Reading a nanobody interface on a DUF3786 domain-containing protein, one change at a time

The target is a bacterial DUF3786 domain-containing protein.

Target sequence: MLGACDVPLTGALITFRELPSGEFYYEPFLKRAQVPLVKTFGLNYELFHAAGEKLGGKGAAMGDVSMSFWPFPKIPVTLLLWREDEEFPPDGNILFDASIKDILPVEDIAFLAGTVVYKLMAFSGV

Starting nanobody: QVQLQESGGGLVQPGGSLRLSCSASGSDSDFNVMGWYRQALGKQRELVANITIAGSTKYIDSVKGRFTISRDNAKNMVYLQMNSLKPEDTAVYFCNAKLRHFWKPGSYDSYWGQGTQVTVSS

Predicted structure:
């Protein structure tokens, strides 16, 4: 981080692809963060919540299950999961406060998201 | 305005193959789930296969091992490779795309194509 501590949170959540230049780093972001999130936790929400609490995350009211994390004090990262059913496979999303585009370049945002997910995996024992 | 356009339907002999394609346009966001449904004459529309951005899939049992769904996230395209086709696969096939609402669990916008006819007949 990244010396932009004074950028205020907007309260508006965006996806990675909505970031400036997000299209160019989208595939690395999916492979590094969104795919492992769903593969690890998509069918085990108790594990997601338990690992998230160990990492200092807080529950959020999004998707079917969600938690927010603060890898840096002014940079929240929200992970959410969607339950599978007879029709839908398990799914997930990663959301950022729109202020992040004024704090980090898009490459670093992809790396940050991956770091949060891999730390979660480490706390879950997988 | 979201629009879905199917292509690749047609008449094929039993044991043959077809590849359906669907392009989605008119949305700035990725569709969380894309998939194929089918409706045979006199029957209810049924799921064939769904695929998520992360590549997770769901198939109905009658097509497992014969049909493969795939997607190109950058192009908002979804494909259905249909092999070993049977007369029972005859139906109108509809492309479907869903945008989930993050703040309201279980809520999504759903968009449908106009359908493409697949006919498997000797």
């Amino acid at each position: 981080m990244l010396g932009a501590c004074d950028v205020p949170l907007t309260g508006a959540l965006i996806t990675f692809r909505e970031l400036p230049s997000g299209e160019f780093y989208y595939e690395p972001f999916l492979k590094r963060a969104q795919v492992p999130l769903v593969k690890t936790f998509g069918l085990n929400y108790e594990l997601f919540h338990a690992a998230g609490e160990k990492l200092g995350g807080k529950g959020a009211a999004m998707g079917d299950v969600s938690m927010s994390f603060w890898p840096f004090p002014k940079i929240p990262v929200t992970l959410l999961l969607w339950r599978e059913d007879e029709e839908f496979p398990p799914d997930g999303n990663i959301l950022f406060d729109a202020s992040i585009k004024d704090i980090l370049p898009v490459e670093d945002i992809a790396f940050l998201a991956g770091t949060v997910v891999y730390k979660l995996m480490a706390f879950s024992g997988v | 305005q979201v629009q879905l356009q199917e292509s690749g339907g047609g008449l094929v002999q039993p044991g043959g193959s077809l590849r359906l394609s669907c392009s989605a346009s008119g949305s700035d966001s990725d569709f969380n789930v894309m998939g194929w449904y089918r409706q045979a004459l006199g029957k209810q529309r049924e799921l064939v296969a769904n695929i998520t951005i992360a590549g997770s899939t769901k198939y109905i049992d009658s097509v497992k091992g014969r049909f493969t769904i795939s997607r190109d996230n950058a192009k908002n395209m979804v494909y259905l490779q249909m092999n070993s086709l049977k007369p029972e696969d005859t139906a109108v096939y509809f492309c479907n795309a869903k945008l989930r609402h993050f703040w309201k669990p279980g809520s999504y916008d759903s968009y449908w194509g106009q359908g493409t006819q697949v006919t498997v007949s000797s």

Every structure and every binding outcome below is computed, not measured, so treat them as predictions rather than laboratory results. Residues are numbered sequentially along each chain.

1. Trial 1: What do Asp30→Asn in CDR1 and Thr52→Asp and Ser56→Arg in CDR2 do together? In the starting design, Asp30 forms a salt bridge with the target's Arg17 and a hydrogen bond to its Tyr26. Thr52 lies against the target's Pro89 and Asp91, and Ser56 against Pro89.
Result: predicted affinity is far lower, and the starting design remains the running best. The model cannot place the new complex with confidence, so there are no new contacts to compare. One plausible cost is Asp52, which would bring a negative charge toward the target's Asp91.

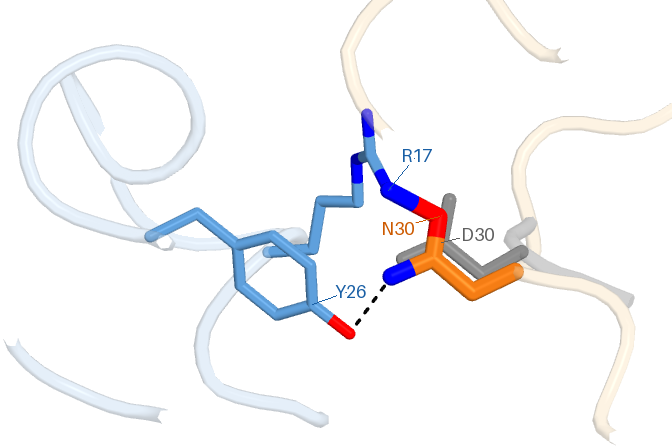
Asp30→Asn in close-up with the target's Arg17 and Tyr26; the old side chain is gray, the new one orange and the target's residues blue. Here and below, any dashes link polar atoms that lie close in one sampled model; only those that persist from model to model count as bonds in the text.

2. Trial 2: How does CDR1 respond to Ser29→Gln plus Asp30→His? Ser29 only grazes the target's Glu18, while Asp30 has the salt bridge with Arg17 and the hydrogen bond to Tyr26.
Result: the pair is predicted to weaken binding, so it is not kept. Gln29 finds no lasting contact. His30 rests on the target's Arg17 and hydrogen-bonds to it, but the salt bridge and the Tyr26 bond are gone. Losing the negative charge opposite Arg17 is a likely contributor, though some nonpolar contacts elsewhere disappear too.

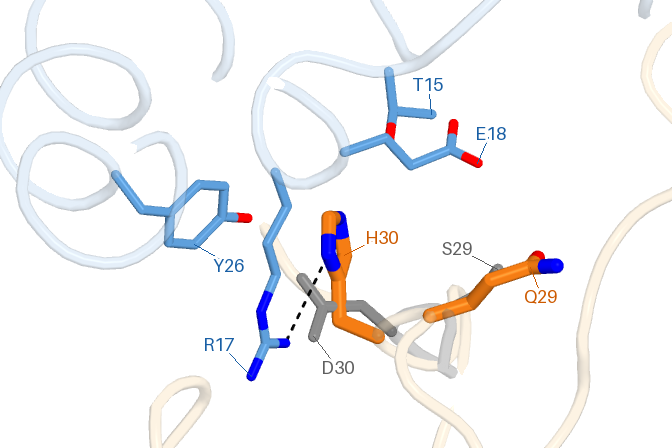
Ser29→Gln and Asp30→His beside the target's Thr15, Arg17, Glu18 and Tyr26.

3. Trial 3: Can an aromatic ring stand in for a charge at position 58? The single change is Lys58→Phe in CDR2. Lys58 forms a salt bridge with the target's Glu84, hydrogen-bonds to the backbone of Asp85, and lies against Glu86, Glu87 and Pro89.
Result: predicted affinity drops by a large margin, and the running best is unchanged. The model offers no reliable placement for Phe58. Because this change stands alone, the loss belongs to it; probably an uncharged ring cannot replace a positive charge among so many acidic residues.

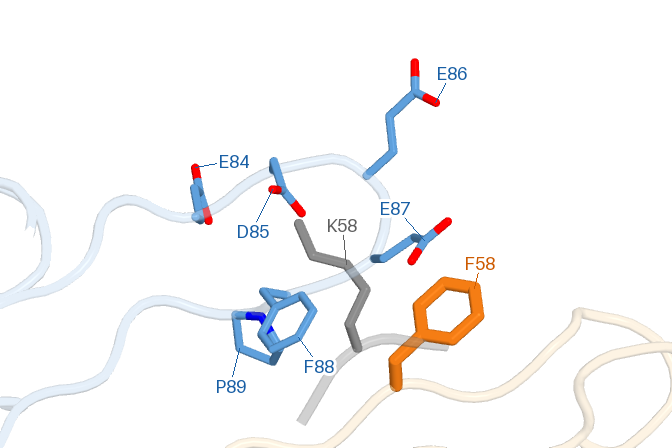
Lys58→Phe near the target's Glu84, Asp85, Glu86, Glu87, Phe88 and Pro89.

4. Trial 4: What if position 58 has no side chain and a new lysine appears in CDR3? The changes are Lys58→Gly and Pro105→Lys. Lys58 has the acidic contacts just described, and Pro105 sits against the target's Gly63.
Result: the two together are predicted to weaken binding severely, and neither is carried forward. Gly58 just brushes Pro89. Lys105 now lies against the target's Asp64, and the binder's Lys98 gains a salt bridge with Glu87, but Arg100 loses its own with Asp91. The missing charge at position 58 probably matters, although the pair does not isolate it.

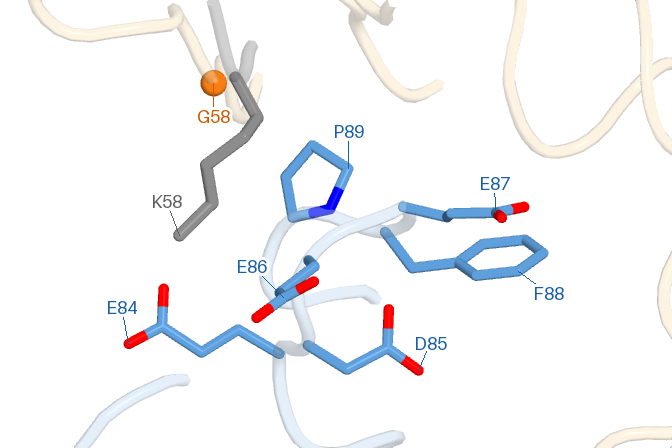
Lys58→Gly near the target's Glu84, Asp85, Glu86, Glu87, Phe88 and Pro89.

5. Trial 5: How do Asp30→Glu, Ser56→Arg and Lys58→Ile fare as a set? Asp30 pairs with the target's Arg17, Ser56 touches Pro89, and Lys58 pairs with Glu84.
Result: predicted affinity is again far lower, and the starting design stays in place. No confident arrangement emerges, so the effect of each change is unknown. Ile58 is a reasonable suspect, since it has no charge to offer Glu84.

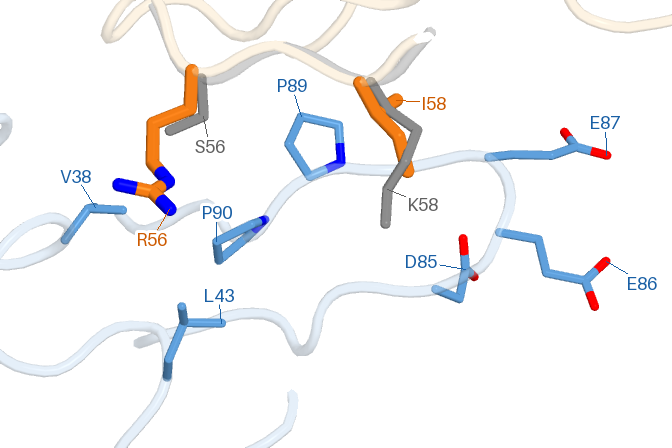
Ser56→Arg and Lys58→Ile, with the target's Val38, Leu43, Asp85, Glu86, Glu87, Pro89 and Pro90.

6. Trial 6: What follows from Arg100→Phe and Phe102→Pro in CDR3? Arg100 lies on the target's Trp82 and forms a salt bridge with Asp91. Phe102 packs among Thr15, Leu80, Trp82, Asn93 and Leu95, and shares a backbone-to-backbone hydrogen bond with Gly63.
Result: the pair is predicted to weaken binding, and the running best does not change. Phe100 contacts the target's Trp82 and Phe88 but gives up the salt bridge. Pro102 keeps the backbone bond, yet its side chain reaches only Met62 and Leu95. The smaller, nonaromatic proline may simply cover too little, though the two changes cannot be separated here.

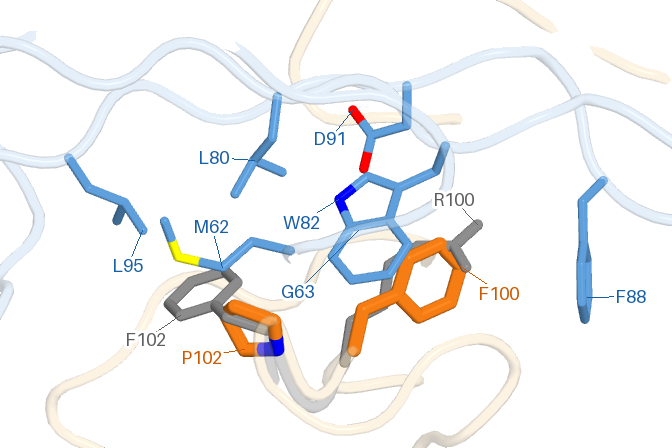
Arg100→Phe and Phe102→Pro around the target's Met62, Gly63, Leu80, Trp82, Phe88, Asp91 and Leu95.

7. Trial 7: Does a large aromatic side chain suit position 52? Thr52→Phe is made alone in CDR2, where Thr52 touches the target's Pro89 and Asp91.
Result: predicted affinity is higher, and this design becomes the running best. Phe52 lies against Pro89 and no longer contacts Asp91. The gain comes despite the loss of Asp30's salt bridge with Arg17 and of contacts from Tyr37 and Leu47 to Glu87. A likely reason is that a nonpolar side chain suits the nonpolar Pro89.

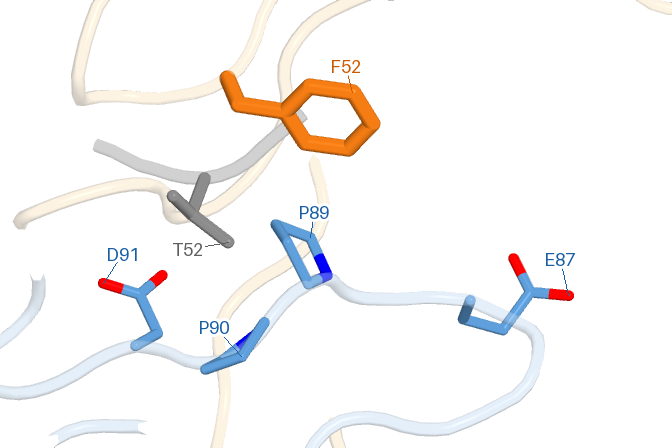
Thr52→Phe near the target's Glu87, Pro89, Pro90 and Asp91.

8. Trial 8: Starting from that design, what do Phe52→Val, Ile53→Lys and Arg100→Phe do together? Phe52 touches the target's Pro89 and Ile53 touches Leu30. Arg100 now lies on Trp82 and Phe88, with a salt bridge to Asp85 and a hydrogen bond to the backbone of Arg83.
Result: the set is predicted to strengthen binding, and all three changes are carried forward. Val52 contacts Pro89 and Asp91, Lys53 makes only light contacts, including with Asp91, and Phe100 keeps Trp82 and Phe88 while losing the polar links. Aromatic matching at position 100 may help, but the credit cannot be divided.

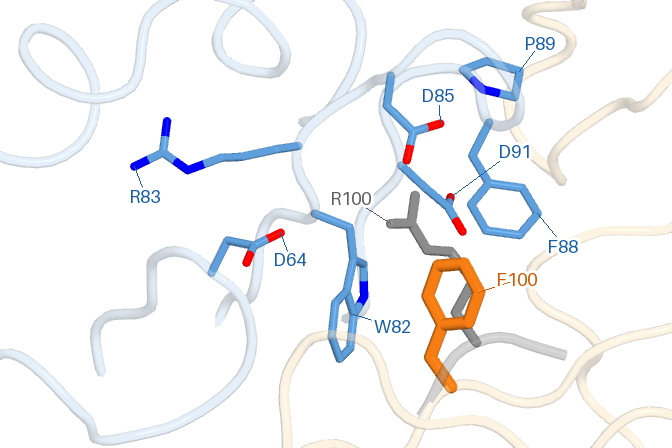
Arg100→Phe beside the target's Asp64, Trp82, Arg83, Asp85, Phe88, Pro89 and Asp91.

9. Trial 9: What happens with Ser29→Asp in CDR1 and Phe102→Leu in CDR3? Ser29 grazes the target's Arg17. Phe102 packs on Leu80, Asn93 and Leu95 and keeps its backbone bond to Gly63.
Result: predicted affinity is far lower, so the running best stands. Asp29 makes no steady contact, though neighboring Asp30 regains a salt bridge with Arg17. Leu102 retains the backbone bond and touches Trp82 and Leu95, but loses Leu80 and Asn93. Its smaller, nonaromatic side chain may contribute; the contacts do not fully account for so large a drop.

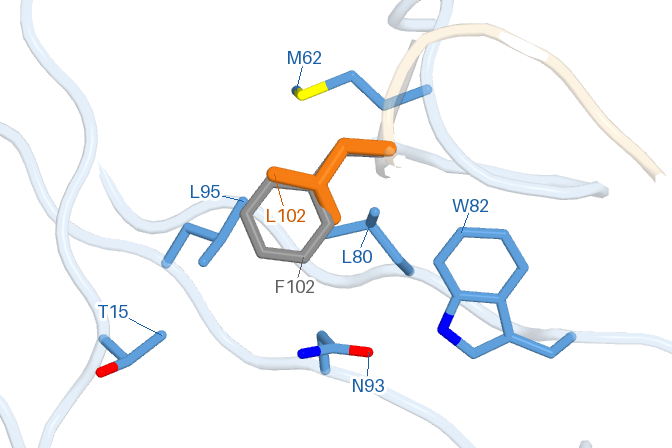
Phe102→Leu among the target's Thr15, Met62, Leu80, Trp82, Asn93 and Leu95.

10. Trial 10: Is there room for a bigger ring system at position 102? Phe102→Trp is the only change, replacing a side chain that packs on the target's Leu80, Asn93 and Leu95.
Result: predicted affinity is essentially unchanged, and the running best is retained. Trp102 keeps the backbone bond to Gly63 and reaches Leu13, Met62, Trp82 and Leu95, but gives up Leu80 and Asn93, while the binder's Trp103 loses Met62. The gains and losses probably offset each other.

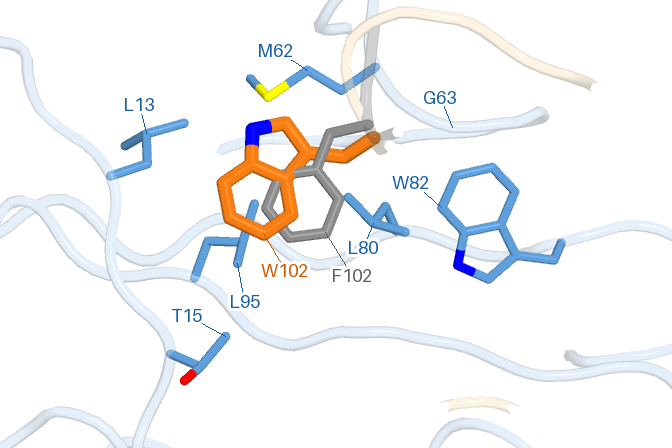
Phe102→Trp near the target's Leu13, Thr15, Met62, Gly63, Leu80, Trp82 and Leu95.

11. Trial 11: How does the design take Asp30→Asn, Val52→Ser and Phe102→Pro? Asp30 hydrogen-bonds to the target's Tyr26, Val52 lies on Pro89 and Asp91, and Phe102 packs on Leu80, Asn93 and Leu95.
Result: the combination is predicted to weaken binding greatly, and none of it is kept. The predicted complex is too uncertain to show what replaces the old contacts. Ser52 and Pro102 both offer less nonpolar surface than the residues they replace, which may be part of the cause.

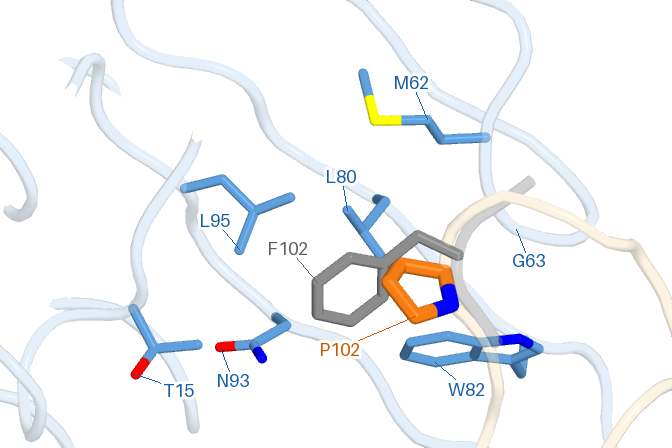
Phe102→Pro around the target's Thr15, Met62, Gly63, Leu80, Trp82, Asn93 and Leu95.

12. Trial 12: What do Asp30→Ser and Val33→Ile in CDR1 do alongside Tyr108→Thr in CDR3? Asp30 hydrogen-bonds to the target's Tyr26, while Val33 and Tyr108 both pack on Phe88.
Result: a steep fall in predicted affinity leaves the running best as it was. Again the model settles on no dependable pose. Thr108 lacks the aromatic ring that faced Phe88, a plausible cost that this trio cannot isolate.

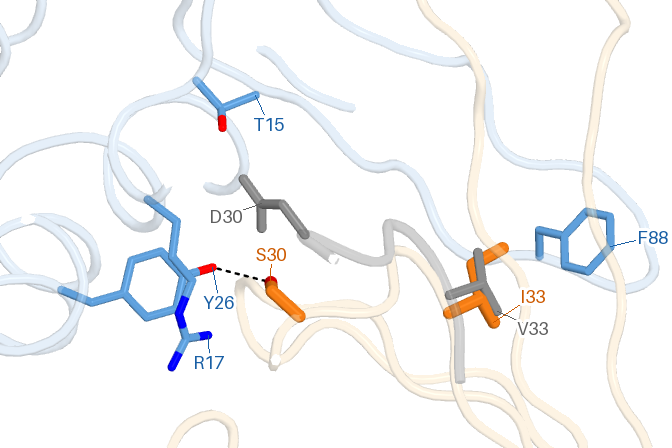
Asp30→Ser and Val33→Ile near the target's Thr15, Arg17, Tyr26 and Phe88.

13. Trial 13: Does position 53 need a charge? Lys53→Asn is tested alone in CDR2. Lys53 has only light contacts with the target's Tyr26, Gln34, Asp91, Gly92 and Asn93.
Result: the change is predicted to weaken binding, and Lys53 stays. Asn53 gains a hydrogen bond to Tyr26, and new contacts appear at Asp30 and Phe102, so the contact changes do not explain the loss. Removing a positive charge from the neighborhood of Asp91 is one possible reason.

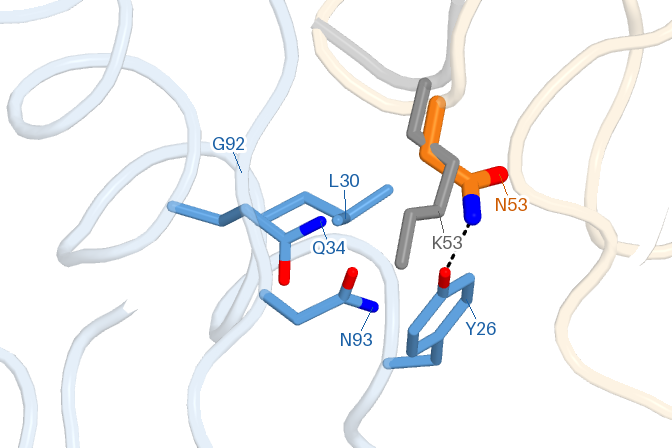
Lys53→Asn beside the target's Tyr26, Leu30, Gln34, Gly92 and Asn93.

14. Trial 14: What if two CDR3 rings are exchanged for rings with polar groups, Phe100→Trp and Phe102→Tyr? Phe100 packs on the target's Trp82 and Phe88; Phe102 packs on Leu80, Asn93 and Leu95.
Result: predicted affinity is higher, and both changes enter the new running best. Trp100 keeps its two aromatic partners and adds a hydrogen bond to Asp91. Tyr102 keeps the previous contacts, including the backbone bond to Gly63, and adds Met62. Retaining aromatic packing while gaining a polar link probably helps, but the pair shares the credit.

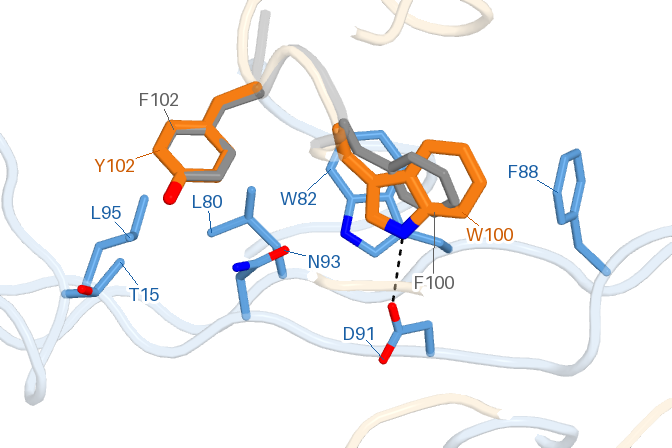
Phe100→Trp and Phe102→Tyr with the target's Thr15, Leu80, Trp82, Phe88, Asp91, Asn93 and Leu95.

15. Trial 15: How do Val33→Thr in CDR1, Gly55→Tyr in CDR2 and His101→Tyr in CDR3 combine? Val33 packs on the target's Phe88, Gly55 has no steady contact, and His101 grazes Trp82.
Result: the trio is predicted to weaken binding by a large margin, and the running best holds. Thr33 remains on Phe88, and Tyr55 gains a hydrogen bond to Glu27 and packing on Leu30. Tyr101 has no steady contact, and Asn32 loses its hydrogen bond to Asn93. The bulk of Tyr55 may disturb its surroundings, but the contacts do not settle the cause.

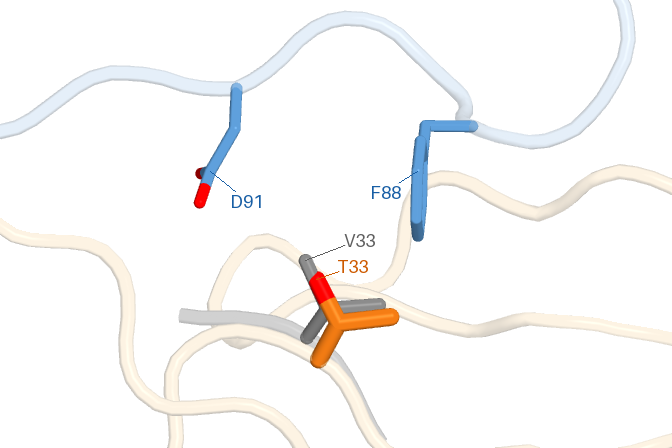
Val33→Thr near the target's Phe88 and Asp91.

16. Trial 16: What comes of Asn32→Arg in CDR1 with Trp103→Val in CDR3? Asn32 hydrogen-bonds to the target's Asn93, and Trp103 packs on Ala61 and Met62.
Result: predicted affinity is far lower, and neither change is adopted. Arg32 gains a salt bridge with Asp91 and packs on Trp82, but Trp100 loses its hydrogen bond to Asp91. Val103 only skims Ala61. The much smaller valine is a likely weak point, though the pair leaves this unproven.

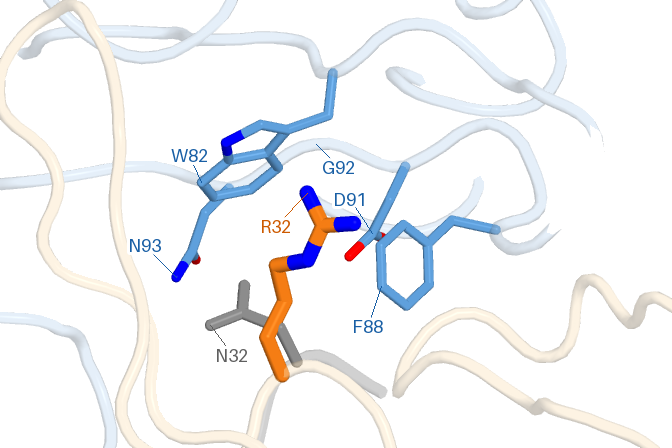
Asn32→Arg beside the target's Trp82, Phe88, Asp91, Gly92 and Asn93.

The overall best is the design from Trial 14, with predicted affinity far higher than the start. It differs by Thr52→Val, Ile53→Lys, Arg100→Trp and Phe102→Tyr.

Final nanobody: QVQLQESGGGLVQPGGSLRLSCSASGSDSDFNVMGWYRQALGKQRELVANIVKAGSTKYIDSVKGRFTISRDNAKNMVYLQMNSLKPEDTAVYFCNAKLWHYWKPGSYDSYWGQGTQVTVSS

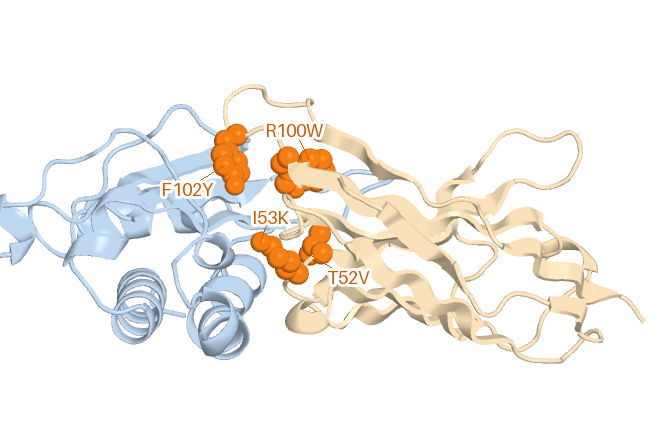
The whole final complex, target pale blue and binder pale orange, with the changed side chains at 52, 53, 100 and 102 as orange spheres.

What this target wants from a binder

The predictions favor a positive charge at position 58, facing the target's acidic stretch from Glu84 to Glu87. Phe alone costs a great deal there, and Gly and Ile fare badly in combinations. At position 52, they favor a nonpolar side chain against Pro89: Phe helps by itself and Val sits in the best design, while sets containing Asp or Ser lose.

In CDR3, aromatic residues suit positions 100 and 102. Trp100 meets Trp82 and Phe88 and also bonds to Asp91. At 102, Phe and Trp are predicted to be about equal, Tyr belongs to the best design, and sets with Pro or Leu do worse. Trp103 and Tyr108 also look worth keeping, on thinner evidence, since their replacements were tested only in company.

Lys53 is favored over Asn, for reasons the contacts leave unclear. Asp30, close to Arg17, Tyr26 and Thr15, is best left alone: every set that replaces it loses, though none isolates it. The same caution applies to Asn32, Val33 and Ser56. Above all, the predictions advise against removing the charge at 58, placing acid or small polar groups at 52, or trading the CDR3 rings for smaller side chains.